# A two-helix minibinder against a nucleotidyltransferase domain

A phenylalanine on one of the target's helices sat at the middle of this binding site, with leucines around it and polar residues farther out. The target was a polymerase beta nucleotidyltransferase domain-containing protein from unclassified Candidatus Omnitrophota, and the binder was a 64-residue miniprotein. All structures and outcomes here were computed, not measured.

Target sequence: MTNPYLVSTNHQKILNFFVLHPGASFFEREIARKSGLSPSSAHHVLVRLYRSGVINRKQNGRMYFYSIDKRNPYLKEFKVLANMLLIEPLVEKLKGLSHKIILFGSWADGSDNEDSDIDLFIVSSEKEKTLSVVNKFSYSAKLYNRKVQPIINAPEELLKKGKEERVFREQIEKGKVLWEREINDDIL

Starting binder sequence: SKEAAFELVEDLRKDFKQEVKDFKKEHKKLGKEGKKEARARMARKTILYLGFVAMILAQGKANS

Predicted starting complex, target first:
């Protein structure tokens, strides 16, 4: 499964494979198969990615294994950028129904893997309509068949207190605000 | 190396240039709403492409 906003080339297909499997090691034939490339095409791309410094290579016996360092700060920032772009069509559909939309969890900090859910916190008085829109995108091919996990609160519900709610609130505060309704000074 | 990073970026640039050319051809055939959606999609592709270039160049600098 590839990001629909990639330029559809062998280099970006293999880069995206590593973006989705940070820290894992694979030998060339596995990467070729999972990226949908011939062995020779995958070889050329992997050598170039390795020589560029984007991926690492280790020899184990007579075979090379390739990986991307999961601690790479540029990888994490790239993943966040890619994740925000991927969910932007959903955000566009939700803007009219909501006051604020926050991406949080692993997709927000770039620690996501192939199995991660997409965590959204949505401030909305239109809970049923908002959930209906989210459900159209959840498990869709547009989102790599990933589950969108929405938490939808009306504005008045933001006043709740407690230790469990404090930990959750801290996760939201570390999130990425994807959209927030402007206070329109033109009315004043 | 720096040389290898620049060579990779040049290949990505050529692929992106072809993507823009293809977009222009297909964009002309679309109605008003189709054009708006295609431009938004192309803008997202452009941003992601630039992100890849930045990551590659940053890594080439670090390893040079």
């Amino acid at each position: 499964m590839t990001n629909p906003y990639l330029v559809s080339t062998n280099h970006q297909k293999i880069l995206n494979f590593f973006v989705l499997h940070p820290g894992a090691s694979f030998f060339e034939r596995e990467i070729a198969r999972k990226s949908g490339l011939s062995p020779s095409s995958a070889h050329h791309v992997l050598v170039r990615l390795y020589r560029s410094g984007v991926i690492n290579r280790k020899q184990n016996g007579r075979m090379y294994f390739y990986s991307i360092d999961k601690r790479n700060p540029y990888l994490k920032e790239f993943k966040v950028l890619a994740n925000m772009l991927l969910i932007e069509p959903l955000v566009e559909k939700l803007k009219g129904l909501s006051h604020k939309i926050i991406l949080f969890g692993s997709w927000a900090d770039g620690s996501d893997n192939e199995d991660s859910d997409i965590d959204l916190f949505i401030v909305s008085s239109e809970k049923e309509k908002t959930l209906s829109v989210v459900n159209k995108f959840s498990y869709s091919a547009k989102l790599y068949n990933r589950k969108v996990q929405p938490i939808i609160n009306a504005p008045e519900e933001l006043l709740k207190k407690g230790k469990e709610e404090r930990v959750f609130r801290e996760q939201i505060e570390k999130g990425k605000v994807l959209w927030e309704r402007e206070i329109n000074d033109d009315i004043l | 190396s720096k040389e290898a990073a620049f060579e990779l970026v040049e290949d990505l640039r050529k692929d992106f240039k072809q993507e823009v050319k293809d977009f222009k051809k297909e964009h002309k055939k679309l109605g008003k709403e189709g054009k708006k959606e295609a431009r938004a999609r192309m803008a997202r592709k452009t941003i992601l492409y630039l992100g890849f270039v930045a990551m590659i160049l940053a890594q080439g600098k670090a390893n040079s």

That phenylalanine, Phe78, met Leu48, Phe52 and Met55 on the binder's helix 2. On the same helix, Arg44 formed a salt bridge with target Glu88, and Gln59 hydrogen-bonded to target Asn72 and the Gly53 backbone. Helix 1 laid Leu8 and Asp11 against target His11. Each trial mutated the best design so far, called the template, and was compared with it.

## Helix 1 and the central patch

With aspartate in place of Ser1 and histidine in place of Phe52, predicted binding went down. Ser1 had made a backbone hydrogen bond with target Arg51, and Phe52 had rested against target Leu6, Gln12, Leu15 and Phe78. The variant could not be placed reliably. A polar ring in that greasy patch was a plausible cause, though the mutations were not separated.

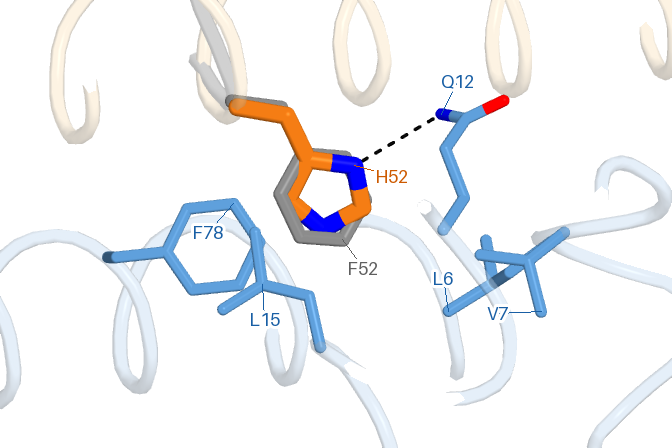
Histidine (orange) in place of binder Phe52 (gray), with target Leu6, Gln12, Leu15 and Phe78 in blue. The close-ups each come from a single predicted structure, whose polar contacts are dashed; the text goes by what most predictions agree on, which may be fewer bonds.

There was reason to expect that tryptophan in place of Ala4 made binding neither stronger nor weaker. Alanine had touched target Arg51. The indole reached Ser52 as well, but binder Ala5 lost its own contact there, so the extra bulk seemed only to trade contacts. The template kept Ala4.

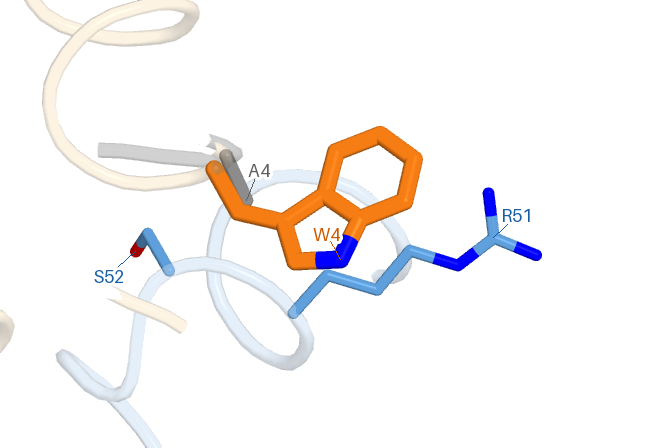
Tryptophan in place of Ala4, beside target Arg51 and Ser52.

In the presence of glutamine in place of Leu8 and tyrosine in place of Asp11, modelled binding appeared greatly diminished. Leu8 had nestled against target His11 and Leu49, while Asp11 had paired its charge with target Arg48. No dependable arrangement emerged. Either a polar amide in a hydrophobic seat or a bulky ring replacing the acid could have been responsible.

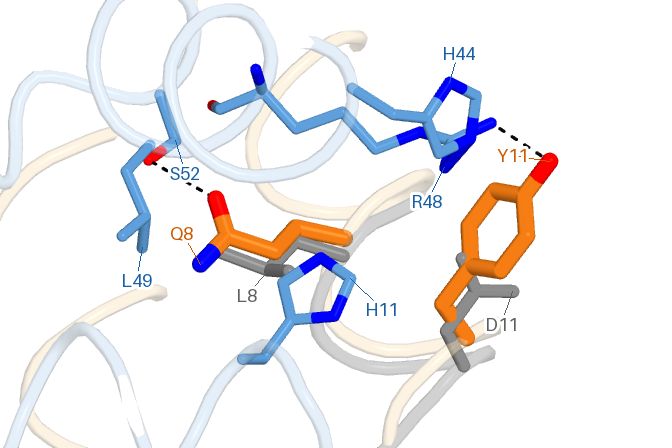
Glutamine in place of Leu8 and tyrosine in place of Asp11, near target His11, His44, Arg48 and Leu49.

Assessed with valine in place of Phe52 and asparagine in place of Gln59, the binder was predicted to perform like the template, which was retained. Valine gave up target Leu6 and Gln12 but held Leu15 and Phe78, and binder Met55 now touched Leu15 too. Asparagine still bonded to target Asn72, though not to Gly53. Position 52 apparently did not need an aromatic ring.

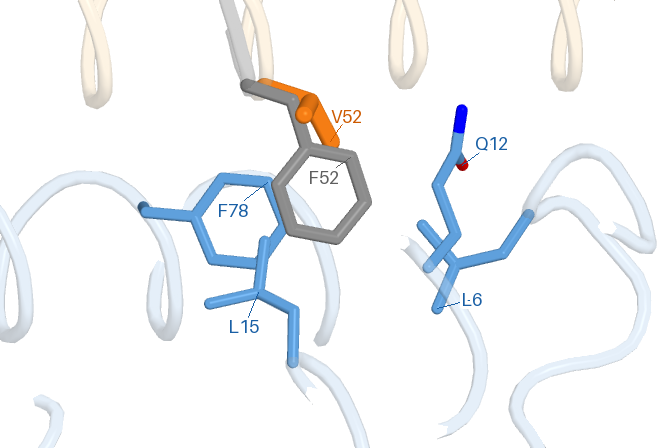
Valine in place of Phe52, with target Leu6, Gln12, Leu15 and Phe78.

The variant with alanine in place of Leu8 and leucine in place of Gly51 was expected to bind far less tightly than the template. Its position on the target was uncertain. Alanine probably could not fill Leu8's seat against target His11 and Leu49. Gly51 had only grazed target Phe78 and Leu81, but a leucine may have overfilled that gap.

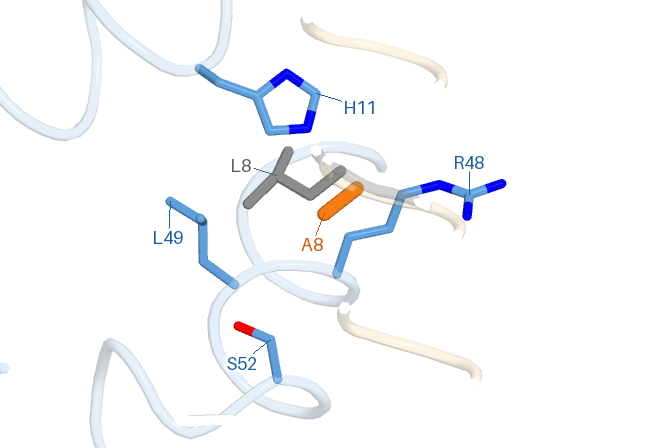
Alanine in place of Leu8, facing target His11, Arg48, Leu49 and Ser52.

## The charged edges

With leucine in place of Arg44, predicted binding dropped sharply. Arginine had stretched along target Tyr5, Leu85 and Pro89 and formed the salt bridge with Glu88, and without it no trustworthy complex was obtained. Leucine offered hydrocarbon surface but neither the reach nor the charge, suggesting that one or both mattered.

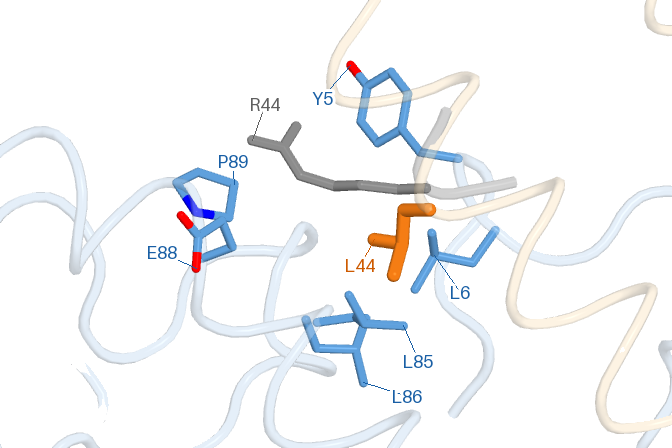
Leucine in place of Arg44, near target Tyr5, Leu85, Glu88 and Pro89.

Arginine in place of Ser1 and methionine in place of Ile47 gave no reason to expect stronger or weaker binding. Arg1 lost the backbone hydrogen bond and merely brushed target Arg51 and Ser52. Met47 kept target Leu85 but left Leu81. A new hydrogen bond from binder Arg41 to the target's Pro4 backbone may have compensated. Neither mutation was kept.

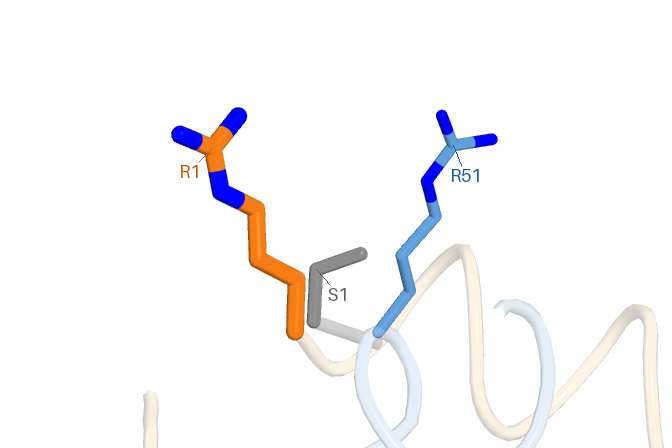
Arginine in place of Ser1, beside target Arg51.

With isoleucine in place of Lys45, computed binding appeared diminished. Lysine had leaned on target Tyr5, whereas isoleucine found no lasting partner. Binder Arg44 also slipped off Tyr5, and Asp11 off target His11. The shorter, branched side chain presumably could not span the distance that lysine had.

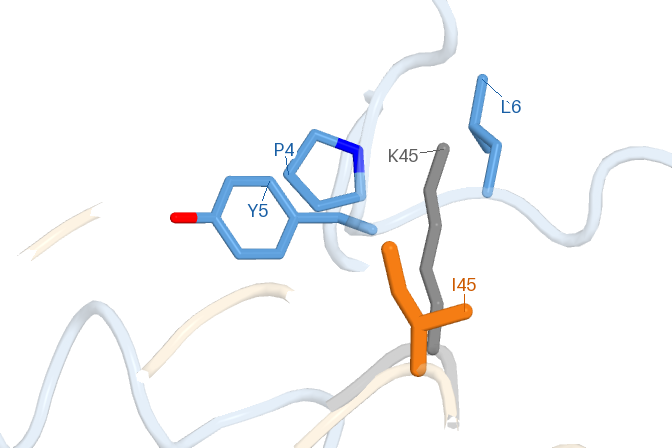
Isoleucine in place of Lys45, near target Pro4, Tyr5 and Leu6.

When serine in place of Asp11 was assessed, the binder matched the template in the predictions. The salt bridge to target Arg48 became a hydrogen bond, and packing against target His11 disappeared, while binder Arg41 gained a bond to the target's Pro4 backbone. A small polar group seemed sufficient here, but the template kept aspartate.

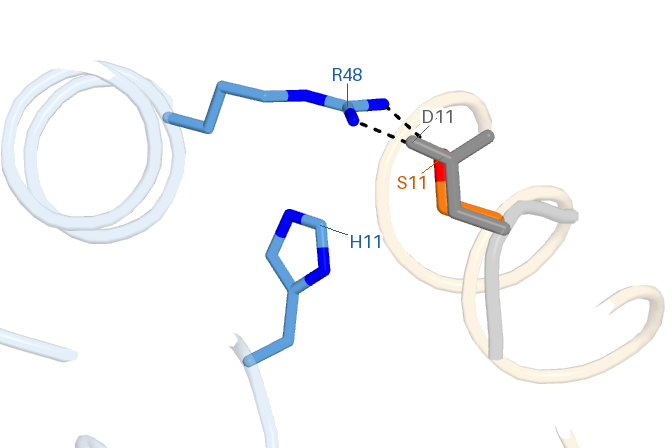
Serine in place of Asp11, with target His11 and Arg48.

The variant carrying tryptophan in place of Asp11 and valine in place of Gly51 was predicted to bind much less tightly than the template. It settled into no convincing orientation. Tryptophan removed the charge partner of target Arg48, and branched valine may have crowded target Phe78. Bulk at each position had accompanied a large loss before, but never as a lone mutation.

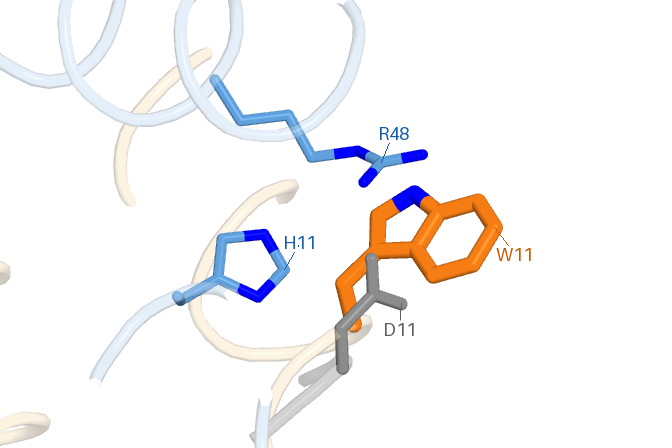
Tryptophan in place of Asp11, with target His11 and Arg48.

## Around the target's Phe78 and His11

With methionine in place of Leu48, predicted binding stayed put. Methionine touched the same target residues as leucine: Tyr5, Phe78, Ala82 and Leu85. The pocket seemed to accept another nonpolar side chain of similar volume, and the template was unchanged.

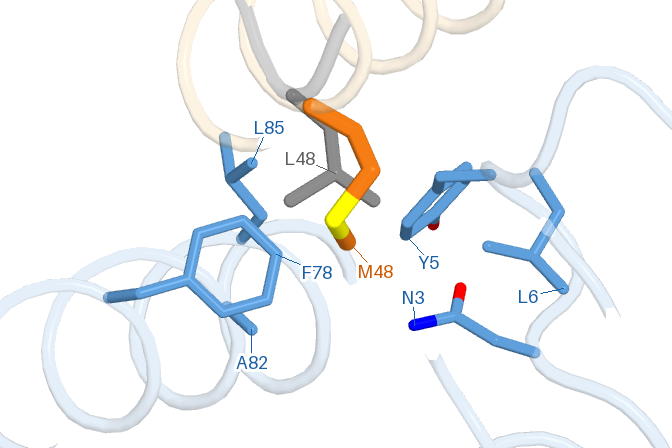
Methionine in place of Leu48, among target Tyr5, Phe78, Ala82 and Leu85.

There was reason to expect that glutamine in place of Leu48 made binding much weaker. No reliable fit was found against the pocket that leucine had filled. Glutamine is close to methionine in size, so polarity was the likely problem: burying an amide strips away its water, and hydrocarbon walls cannot replace those hydrogen bonds.

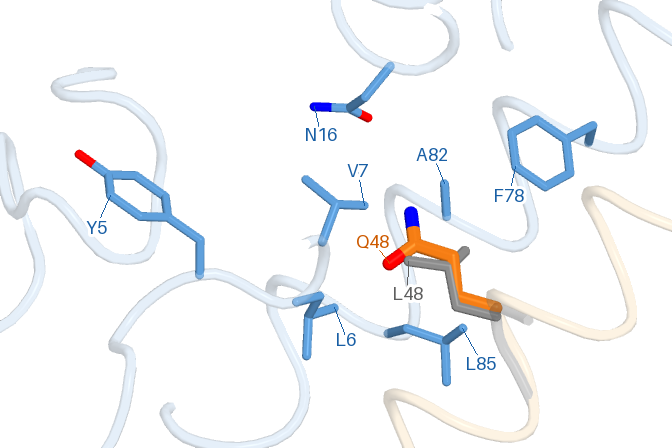
Glutamine in place of Leu48, among target Tyr5, Leu6, Phe78, Ala82 and Leu85.

In the presence of glutamate in place of Asp15 and alanine in place of Gly51, modelled binding appeared enhanced. Aspartate had only touched target Thr9, but glutamate, one carbon longer, lay against and hydrogen-bonded to both Thr9 and His11. Alanine set its methyl group on target Phe78, and binder Asp11 gained a hydrogen bond to target His44. Either mutation could have contributed, and both entered the template.

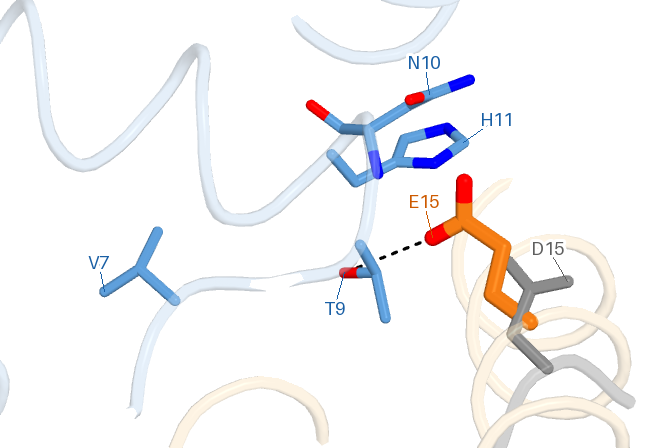
Glutamate in place of Asp15, near target Val7, Thr9, Asn10 and His11.

Assessed with tyrosine in place of Glu15 and phenylalanine in place of Ile47, the binder was predicted to fall far short of the new template. Glu15 had bonded to target Thr9 and His11, and Ile47 had rested on target Leu85. The complex was too uncertain to show whether lost hydrogen bonds or crowding by either ring was to blame.

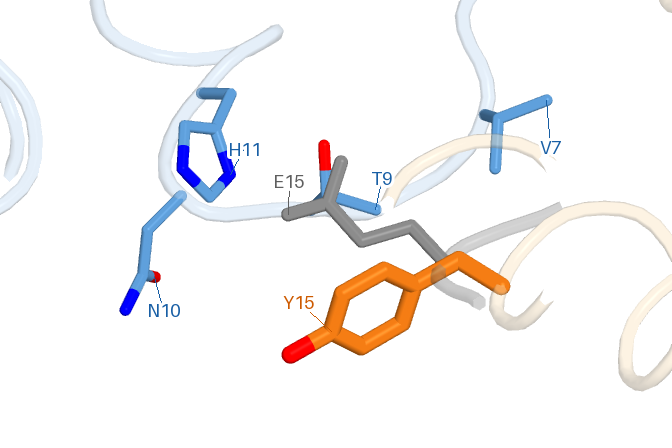
Tyrosine in place of Glu15, near target Val7, Thr9, Asn10 and His11.

The variant with alanine in place of Glu15 was expected to bind far less tightly than the template. Alanine scarcely reached target Val7 and Thr9, and the hydrogen bonds to Thr9 and His11 vanished. Binder Asp11 also lost target His11 and His44. Because Ala51 was still present, this trial pointed to the glutamate side chain as important in its own right.

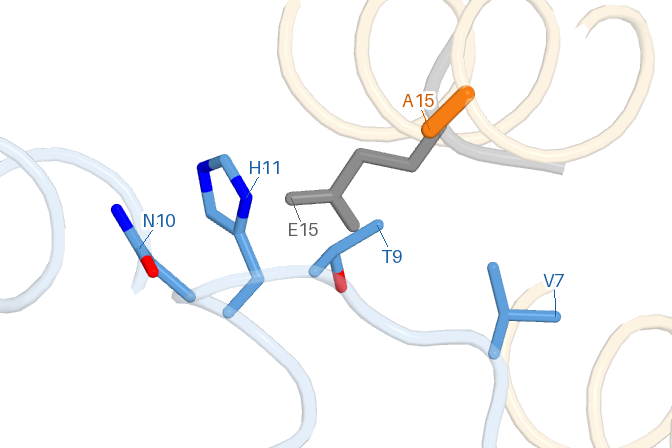
Alanine in place of Glu15, near target Val7, Thr9, Asn10 and His11.

## The C-terminal half of helix 2

With methionine in place of Phe52, predicted binding went up. Methionine kept the ring's contacts with target His11, Leu15 and Phe78 but released Gln12, which binder Leu48 now touched. Binder Lys45 gained a hydrogen bond to target Ser8. A flexible nonpolar chain, longer than valine, may have fitted the patch more comfortably than a rigid ring. Met52 joined the template.

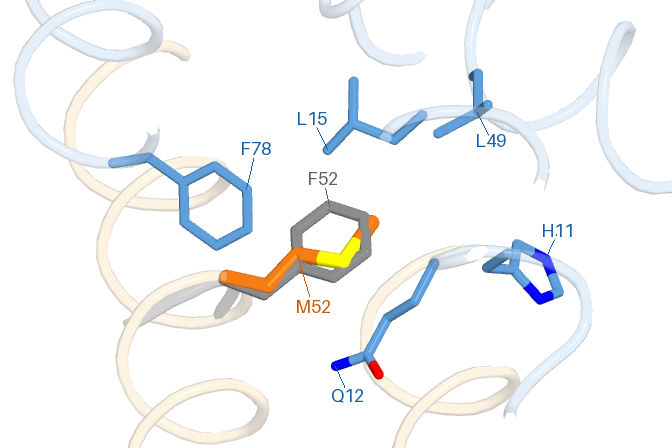
Methionine in place of Phe52, among target His11, Gln12, Leu15 and Phe78.

Methionine in place of Lys2 and isoleucine in place of Gln59 gave reason to expect stronger binding. Isoleucine gave up the hydrogen bonds to target Gly53 and Asn72 and lay against Gly53, Val54 and Tyr74. Nonpolar packing may have been worth more than bonds that competed with water. Position 2 made no persistent target contact before or after, though an indirect contribution could not be excluded. Both mutations were kept.

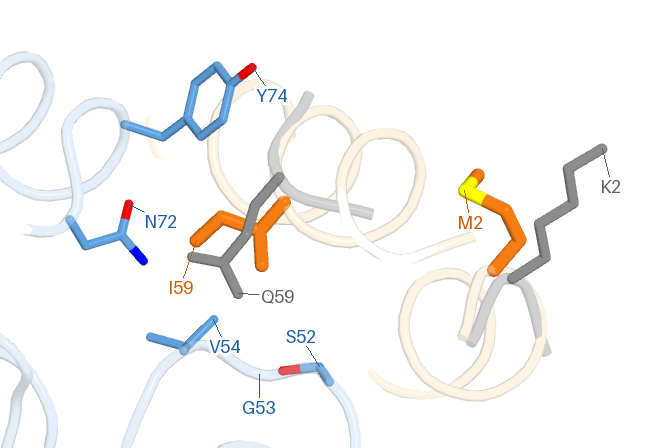
Isoleucine in place of Gln59 and methionine in place of Lys2, with target Gly53, Val54, Asn72 and Tyr74.

## The whole interface

The best design overall carried Met2, Glu15, Ala51, Met52 and Ile59. It was predicted to bind far better than the starting design, and its interface was modelled with confidence.

Final binder sequence: SMEAAFELVEDLRKEFKQEVKDFKKEHKKLGKEGKKEARARMARKTILYLAMVAMILAIGKANS

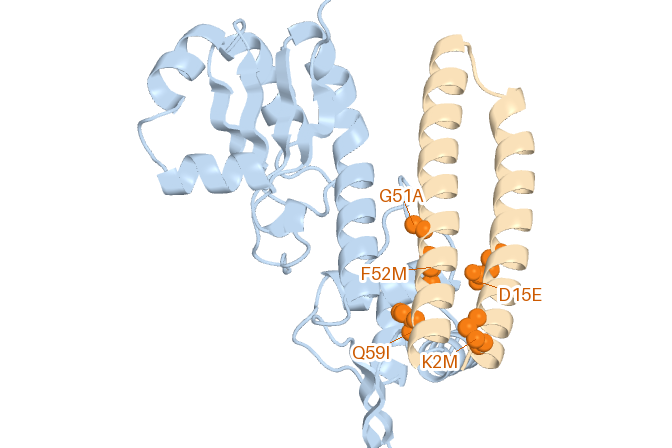
The final complex, with the target pale blue, the binder pale orange and side chains that differ from the start as orange spheres.

The predictions favored a nonpolar face on helix 2, sized to fit around target Phe78: leucine or methionine at binder position 48, a small residue such as alanine at 51, and methionine at 52. Met55 completed that face but was never varied. Isoleucine at 59 extended it toward target Val54 and Tyr74, and Leu8 covered target His11 and Leu49, although both positions were tested only in paired mutations.

Around this core, the predictions favored long, charged side chains on the binder: Glu15 for target Thr9 and His11, Arg44 for target Glu88, and Lys45 for the target's N-terminal loop. Position 11 accepted aspartate or serine opposite target Arg48, and changes at positions 1 and 4 brought no gain.

The clearest things to avoid were a polar amide at position 48 and shorter nonpolar replacements at 15, 44 or 45. Paired mutations also argued, less directly, against histidine at 52, leucine or valine at 51, alanine or glutamine at 8, and aromatic rings at 11, 15 or 47.